The target is the response regulator receiver protein from Zymomonas mobilis.

Target sequence: MASRILIVEDNELNLKLFCDLLRAHNFEVEPVRDGRGMLERAQNFMPELIIMDIQLPHVSGLELITQLKKTERLCHIPVMAVTAYAAPEDEQKIRQAGATSYIAKPISVIRFLEAVKALI

Starting minibinder sequence: QRRFEAQIEENLEYFRELLEEGDDPEAIEILKIFKRHIDDLIEEAERRGMDRRLIRELRRIRKKIDEHMEKVERKRRKRRRKRRRKR

Predicted complex (target, then binder):
């Protein structure tokens, strides 16, 4: 009965830390290190929230958000974008791709957990 | 190995950010998670023979986590003593 969160992050240590934090707060978490195949993972898991690192190797996180929003079964799932770049033009691109919220790295862990709870 | 060190450097920024957030009582469970995570990082970094400057930074942050946990506990003890005196 735990709310399901899919998180896309290529840094294994960041991914483990966030998984540990989210699981300690009673979320069920699907960790995804590689953005390639993320859409298939999301369809199999059917998350209630997707946390997307924008800067990924091999694939654009923005493009993945755009693809999520074009996929009928997944388009309603809120997307929290996480990025190393905080310029206003970057935020606008992220929102235009369909992200529900945008957070700059490194994020306060407390604020991160609050934002997650607000979106579920 | 160089990629792993870069991942550690990025991961450390979350520890630094947490340490700047003060001694919120809700943070105690988060601090326990961070403590376990950094203990694992130190073990792995030592096992791989990584840069000693990186290992010293990890240990410095680990010590700061203990200091934060002690501050939170001290604050909780003060609150208990105040409540007992207010009878």

All structures and effects described here were predicted by computation, not measured.

Where Glu10Lys + Glu21Tyr was made in the starting binder, predicted affinity fell sharply. Glu10, in the binder's first helix, had formed a salt bridge with the target's Lys105 and hydrogen bonds with its Asn11 and Asn14. Lysine kept none of these, and a positive charge is a poor partner for Lys105. In the loop after that helix, Tyr21 lay against the target's Ile110 but gave up Glu21's hydrogen bond to Ser108. Either loss could have mattered.

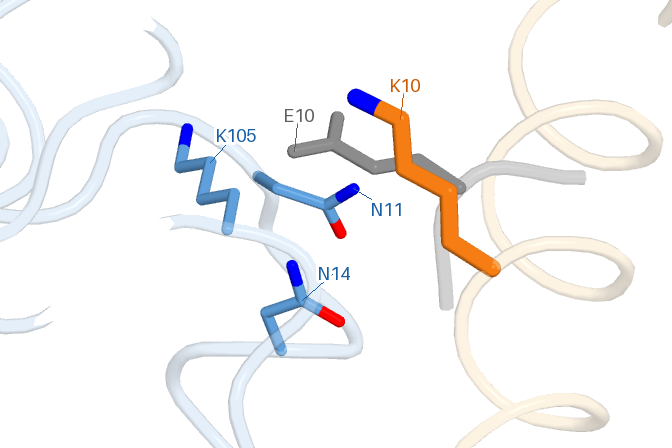
Glu10Lys beside the target's Asn11, Asn14 and Lys105, with the old side chain gray, the new one orange and target residues blue. Here and below, any dashes link polar atoms that lie close in one sampled model; some don't hold up in repeat predictions, and the text doesn't count them.

The complex with the binder bearing Tyr14Ile + Ile33Val was likely tighter than the starting one. In the first helix, Ile14 kept tyrosine's contacts with the target's Asn14, Leu17 and Phe18 but no longer reached Pro106 or Ile107. In the second helix, Val33 held the target's Asp20 and Leu21 while releasing Ala24. The binder's Leu18 also gained contact with Ile110. Smaller branched side chains may have let the helices settle more comfortably, and both changes were carried forward.

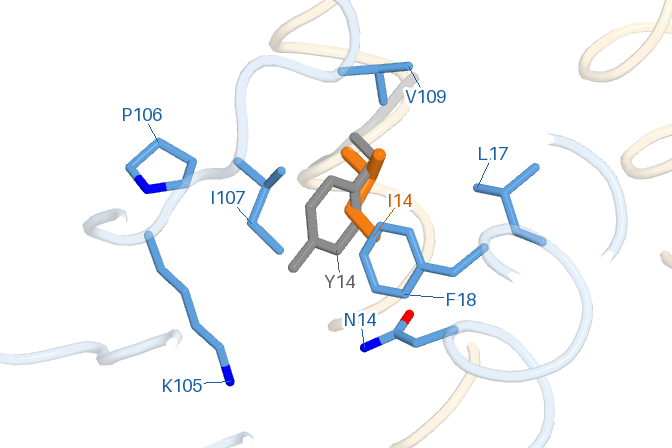
Tyr14Ile among the target's Asn14, Leu17, Phe18, Pro106 and Ile107.

When Val33Gly + Leu41Met was put into this new binder, predicted affinity dropped. Met41, further along the second helix, touched the target's Leu13 as leucine had, but Gly33 had no side chain to offer Asp20 and Leu21. Glycine also tends to destabilize helices, making it the likelier cause.

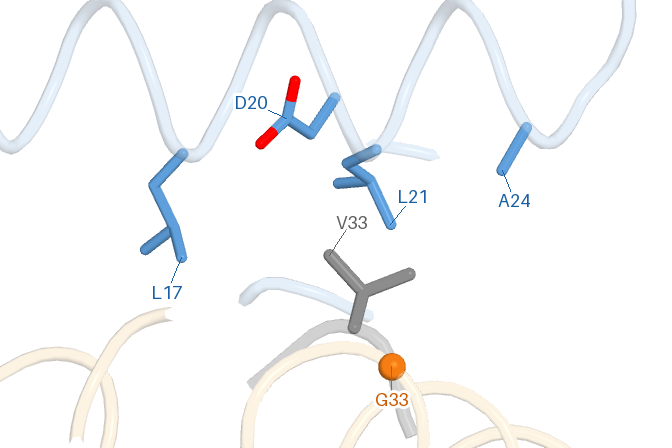
Val33Gly near the target's Leu17, Asp20, Leu21 and Ala24.

The Glu10Val + Phe34Ile variant's engagement with the target likely faded greatly. Valine could not supply Glu10's salt bridge or hydrogen bonds. Phe34, in the second helix, had covered the target's Leu17, Leu21 and Val109, whereas isoleucine only grazed Leu17. With a polar anchor and a hydrophobic one both weakened, the binder sat differently on the target.

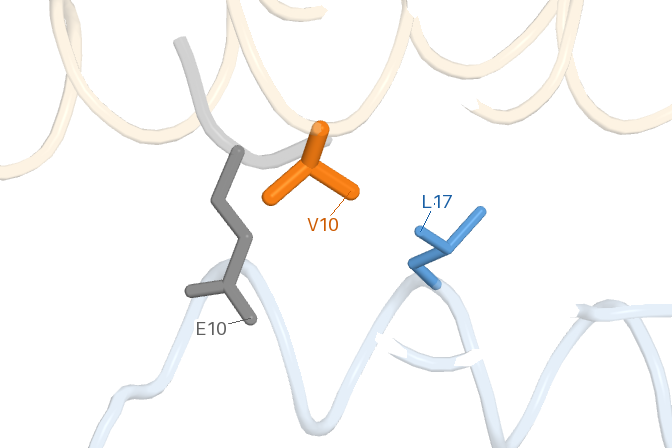
Glu10Val and the target's Leu17, with the earlier binder laid onto the variant's pose.

With Ile8Val + Glu17Asp, predicted binding stayed about level. Both sites lay in the first helix. Val8 still met the target's Leu13, while Asp17 only skimmed Pro106 and Ile107, where glutamate had rested on Ile107 and Ser108. These positions seemed to tolerate modest shortening, but neither change was kept.

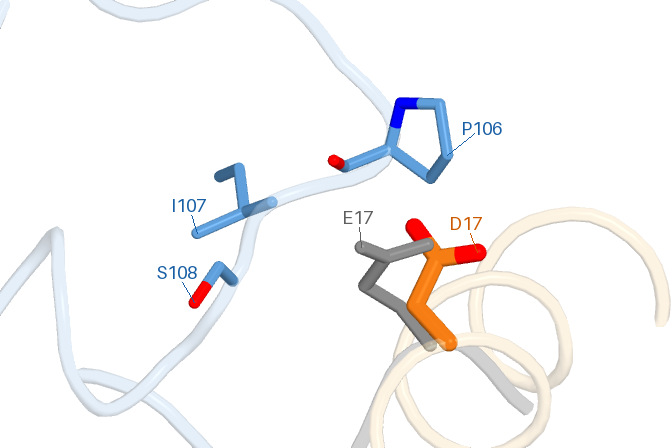
Glu17Asp beside the target's Pro106, Ile107 and Ser108.

Where Ile14Leu + Asp40Ile was made, modelled affinity fell steeply. Leu14 touched the target's Phe18 and Ile107 but left Asn14 and Leu17, suggesting that shape mattered here as well as hydrophobicity. Position 40, in the second helix, hardly reached the target's Lys16 with either side chain, although losing a negative charge near that lysine may also have been costly.

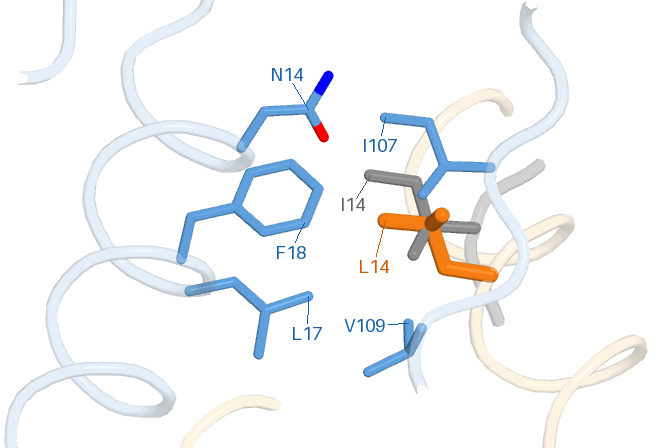
Ile14Leu among the target's Asn14, Leu17, Phe18, Ile107 and Val109.

The complex with the binder bearing Glu21Ala + Val33Lys was likely far looser than with the best design so far. No reliable binding arrangement emerged, so the new contacts could not be read. Alanine could not make Glu21's hydrogen bond to the target's Ser108. Lysine might have paired with the target's Asp20, but it also brought a long, charged chain to a site beside the hydrophobic Leu21.

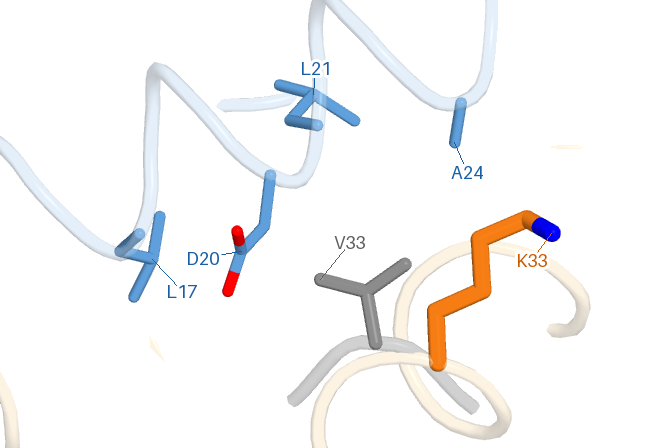
Val33Lys with the target's Leu17, Asp20, Leu21 and Ala24.

When Glu29Pro + His37Phe was put into the binder, predicted affinity rose. In the second helix, Phe37 kept histidine's contacts with the target's Leu13 and Leu17 and added Lys16. A nonpolar ring plausibly suited those leucines and the hydrocarbon stem of the lysine better. Position 29 had no lasting target contact before or after, though proline near the start of a helix can help set its shape. The two changes were carried forward together, their separate contributions unknown.

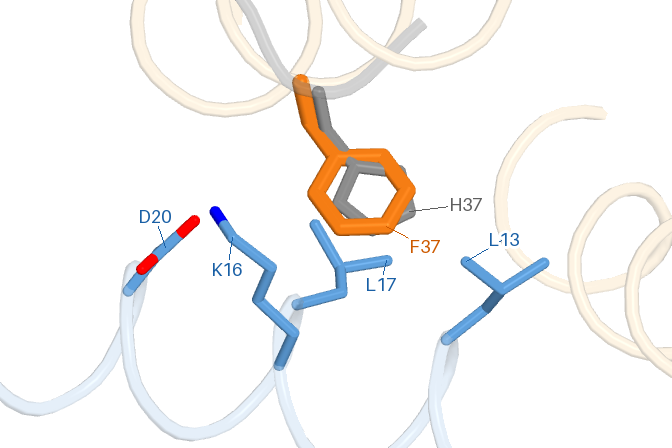
His37Phe beside the target's Leu13, Lys16, Leu17 and Asp20.

The Glu10Leu + Leu41Phe variant's engagement with the target likely weakened severely. The binder shifted, and Leu10 lay against the target's Pro106, Ile107 and Ser108 instead of bonding to Asn11 and Lys105. Phe41 lost leucine's contact with the target's Leu13. New salt bridges, from the binder's Arg36 to Asp20 and its Asp40 to Lys16, apparently did not compensate.

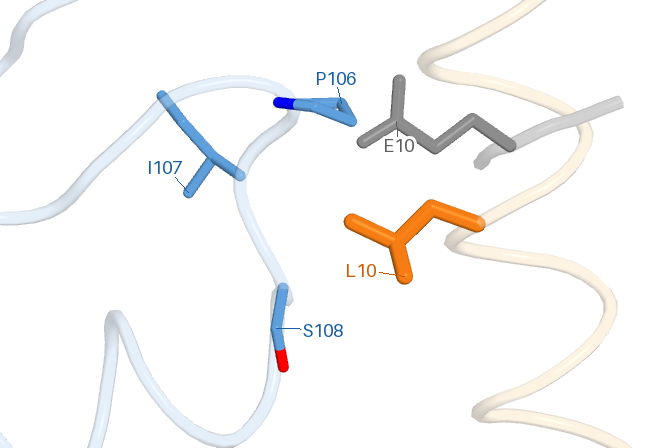
Glu10Leu and the target's Pro106, Ile107 and Ser108, with the earlier binder laid onto the variant's pose.

With Glu10Val + Phe34Asp, predicted binding went far down. The binder could no longer be placed with confidence. Valine again removed the partner for the target's Lys105, while aspartate put a charge where Phe34 had covered the target's Leu17 and Val109. Burying a charge against such side chains is usually expensive.

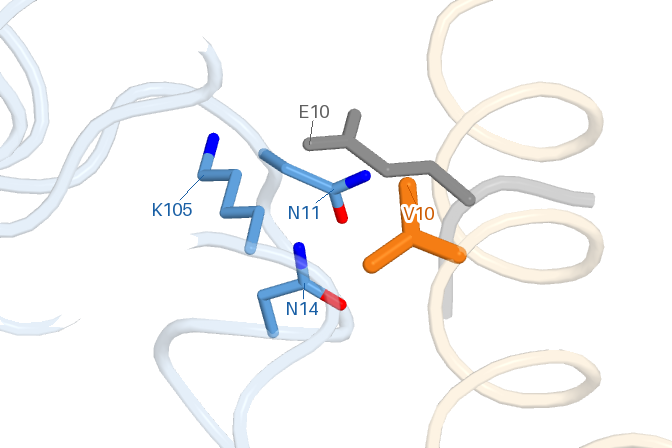
Glu10Val near the target's Asn11, Asn14 and Lys105, with the variant laid onto the earlier design's pose.

Where Glu21Arg + Glu44Leu was made, computed affinity declined sharply. Glu21 had hydrogen-bonded to the target's Ser108 and leaned on Ile110, but arginine only brushed them. Position 44, in the second helix, stayed off the interface with either residue. The contacts thus pointed to position 21, though an indirect cost from Leu44 remained possible.

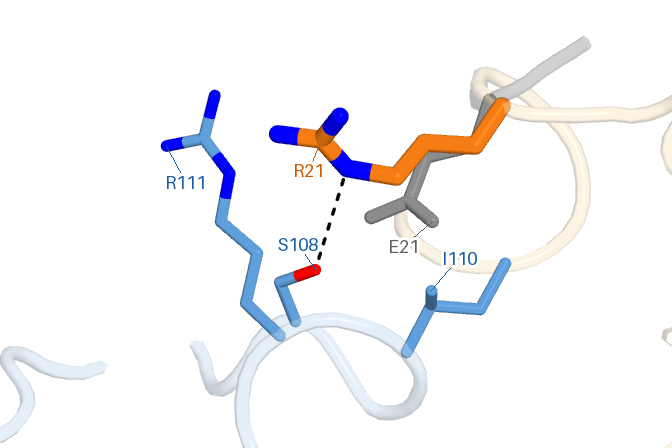
Glu21Arg near the target's Ser108, Ile110 and Arg111.

The complex with the binder bearing Ala27His + Ile28Val was likely about as tight as with the best design so far. Early in the second helix, His27 reached the target's Ile110, which alanine had not, and position 28 remained out of contact. An added contact did not amount to an improvement, and the pair was not kept.

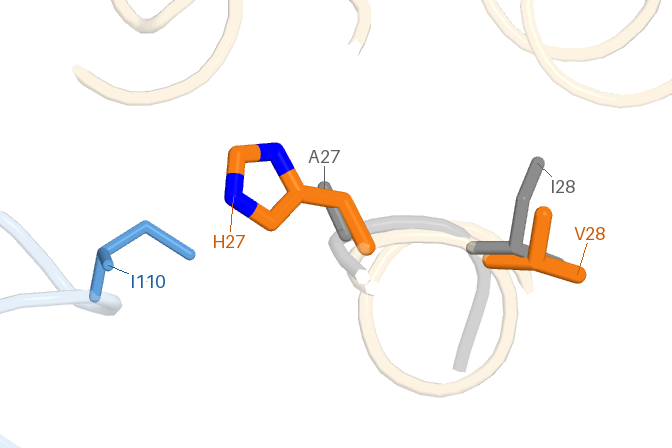
Ala27His and Ile28Val with the target's Ile110.

When Ile8Lys + Glu21Ala was put into the binder, predicted affinity fell a long way. Lys8 lost the hydrophobic contact with the target's Leu13 that both isoleucine and valine had made. Ala21 lost the hydrogen bond to Ser108 and scarcely met Ile110. The binder's Glu17 bonded to Ser108 instead, but that was apparently not enough.

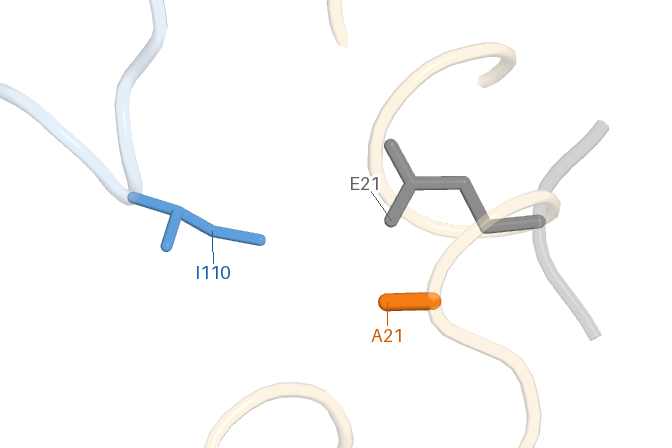
Glu21Ala and the target's Ile110, with the earlier binder laid onto the variant's pose.

The Glu13Asp + Ile14Ser variant's engagement with the target likely diminished. Glu13, in the first helix, had only grazed the target's Pro106, so aspartate had little contact to lose. Serine, small and polar, left the target's Leu17 and Phe18 and hardly touched Asn14. That lost packing seemed the likelier explanation.

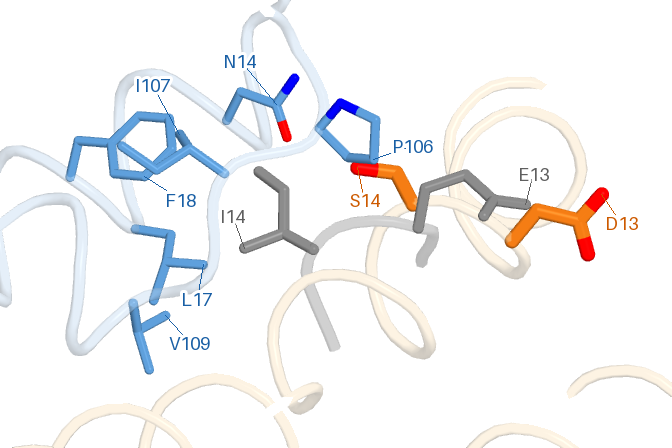
Ile14Ser and Glu13Asp near the target's Asn14, Leu17, Phe18 and Pro106.

With Glu21Arg + Arg52Glu, predicted binding went down. Arg21 again lacked the hydrogen bond to the target's Ser108, and this time it lay near the like-charged Arg111. Position 52, in the third helix, had no stable target contact in either form. The contacts did not explain why this decline was smaller than with Glu21Arg + Glu44Leu.

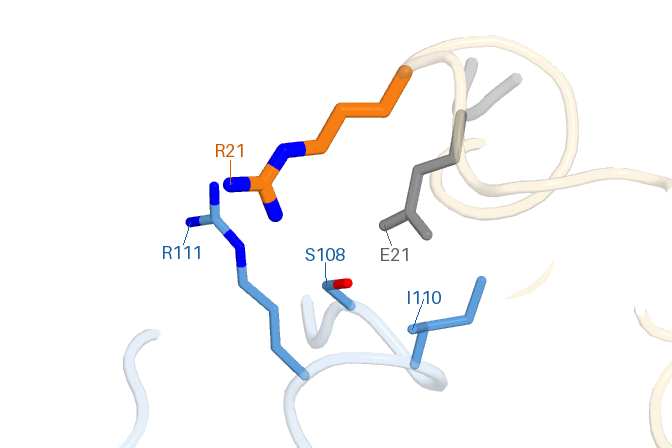
Glu21Arg alongside the target's Ser108, Ile110 and Arg111.

Where Gln7Ile + Val33Met was made, predicted affinity dropped greatly. The model gave no trustworthy placement for the binder. Gln7, in the first helix, had rested against the target's Asn11 and shared a hydrogen bond with it involving the backbone. Isoleucine may have fitted that polar spot poorly, or the longer methionine may have crowded the target's Asp20 and Leu21.

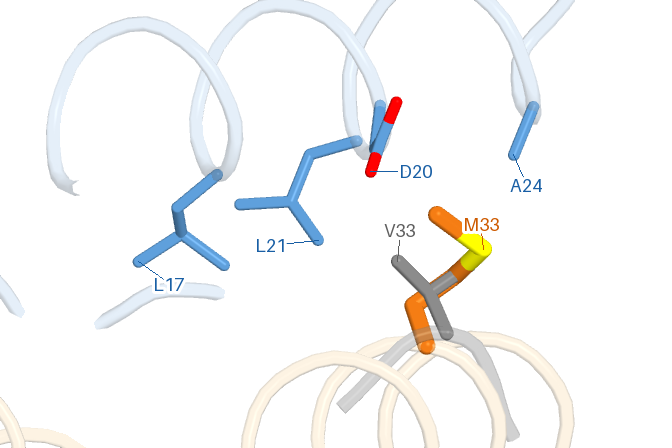
Val33Met with the target's Leu17, Asp20, Leu21 and Ala24.

The best design overall carried Tyr14Ile + Glu29Pro + Ile33Val + His37Phe. It was predicted to bind far better than the starting binder, with a confidently modelled interface.

Final sequence: QRRFEAQIEENLEIFRELLEEGDDPEAIPILKVFKRFIDDLIEEAERRGMDRRLIRELRRIRKKIDEHMEKVERKRRKRRRKRRRKR

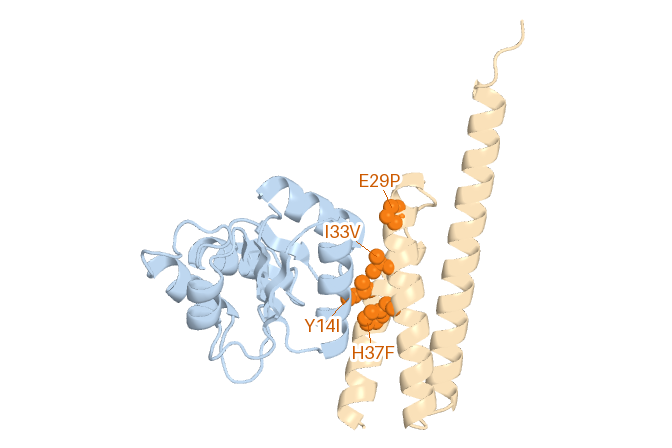
The final complex, with the target pale blue, the binder pale orange and side chains that differ from the start as orange spheres.

Since changes always came in pairs, preferences at single positions remained inferences. The predictions favored nonpolar side chains from the binder's first two helices over the target's Leu13, Leu17, Phe18, Leu21 and Val109. These were isoleucine at binder position 14, compact valine at 33 and phenylalanine at 34 and 37, supported by Ile30 and by Phe4, Ile8 and Leu41 around the target's Leu13. Valine also appeared acceptable at position 8.

Around this patch, the predictions favored keeping the binder's polar anchors: Glu10 for the target's Lys105 and Asn11, Glu21 for its Ser108, and probably Gln7 for its Asn11. Every design that replaced either glutamate fared worse. Other choices to avoid, on the same computed evidence, were a charge at binder position 8, 33 or 34, glycine or a long side chain at 33, leucine or serine at 14, isoleucine at 34 and phenylalanine at 41.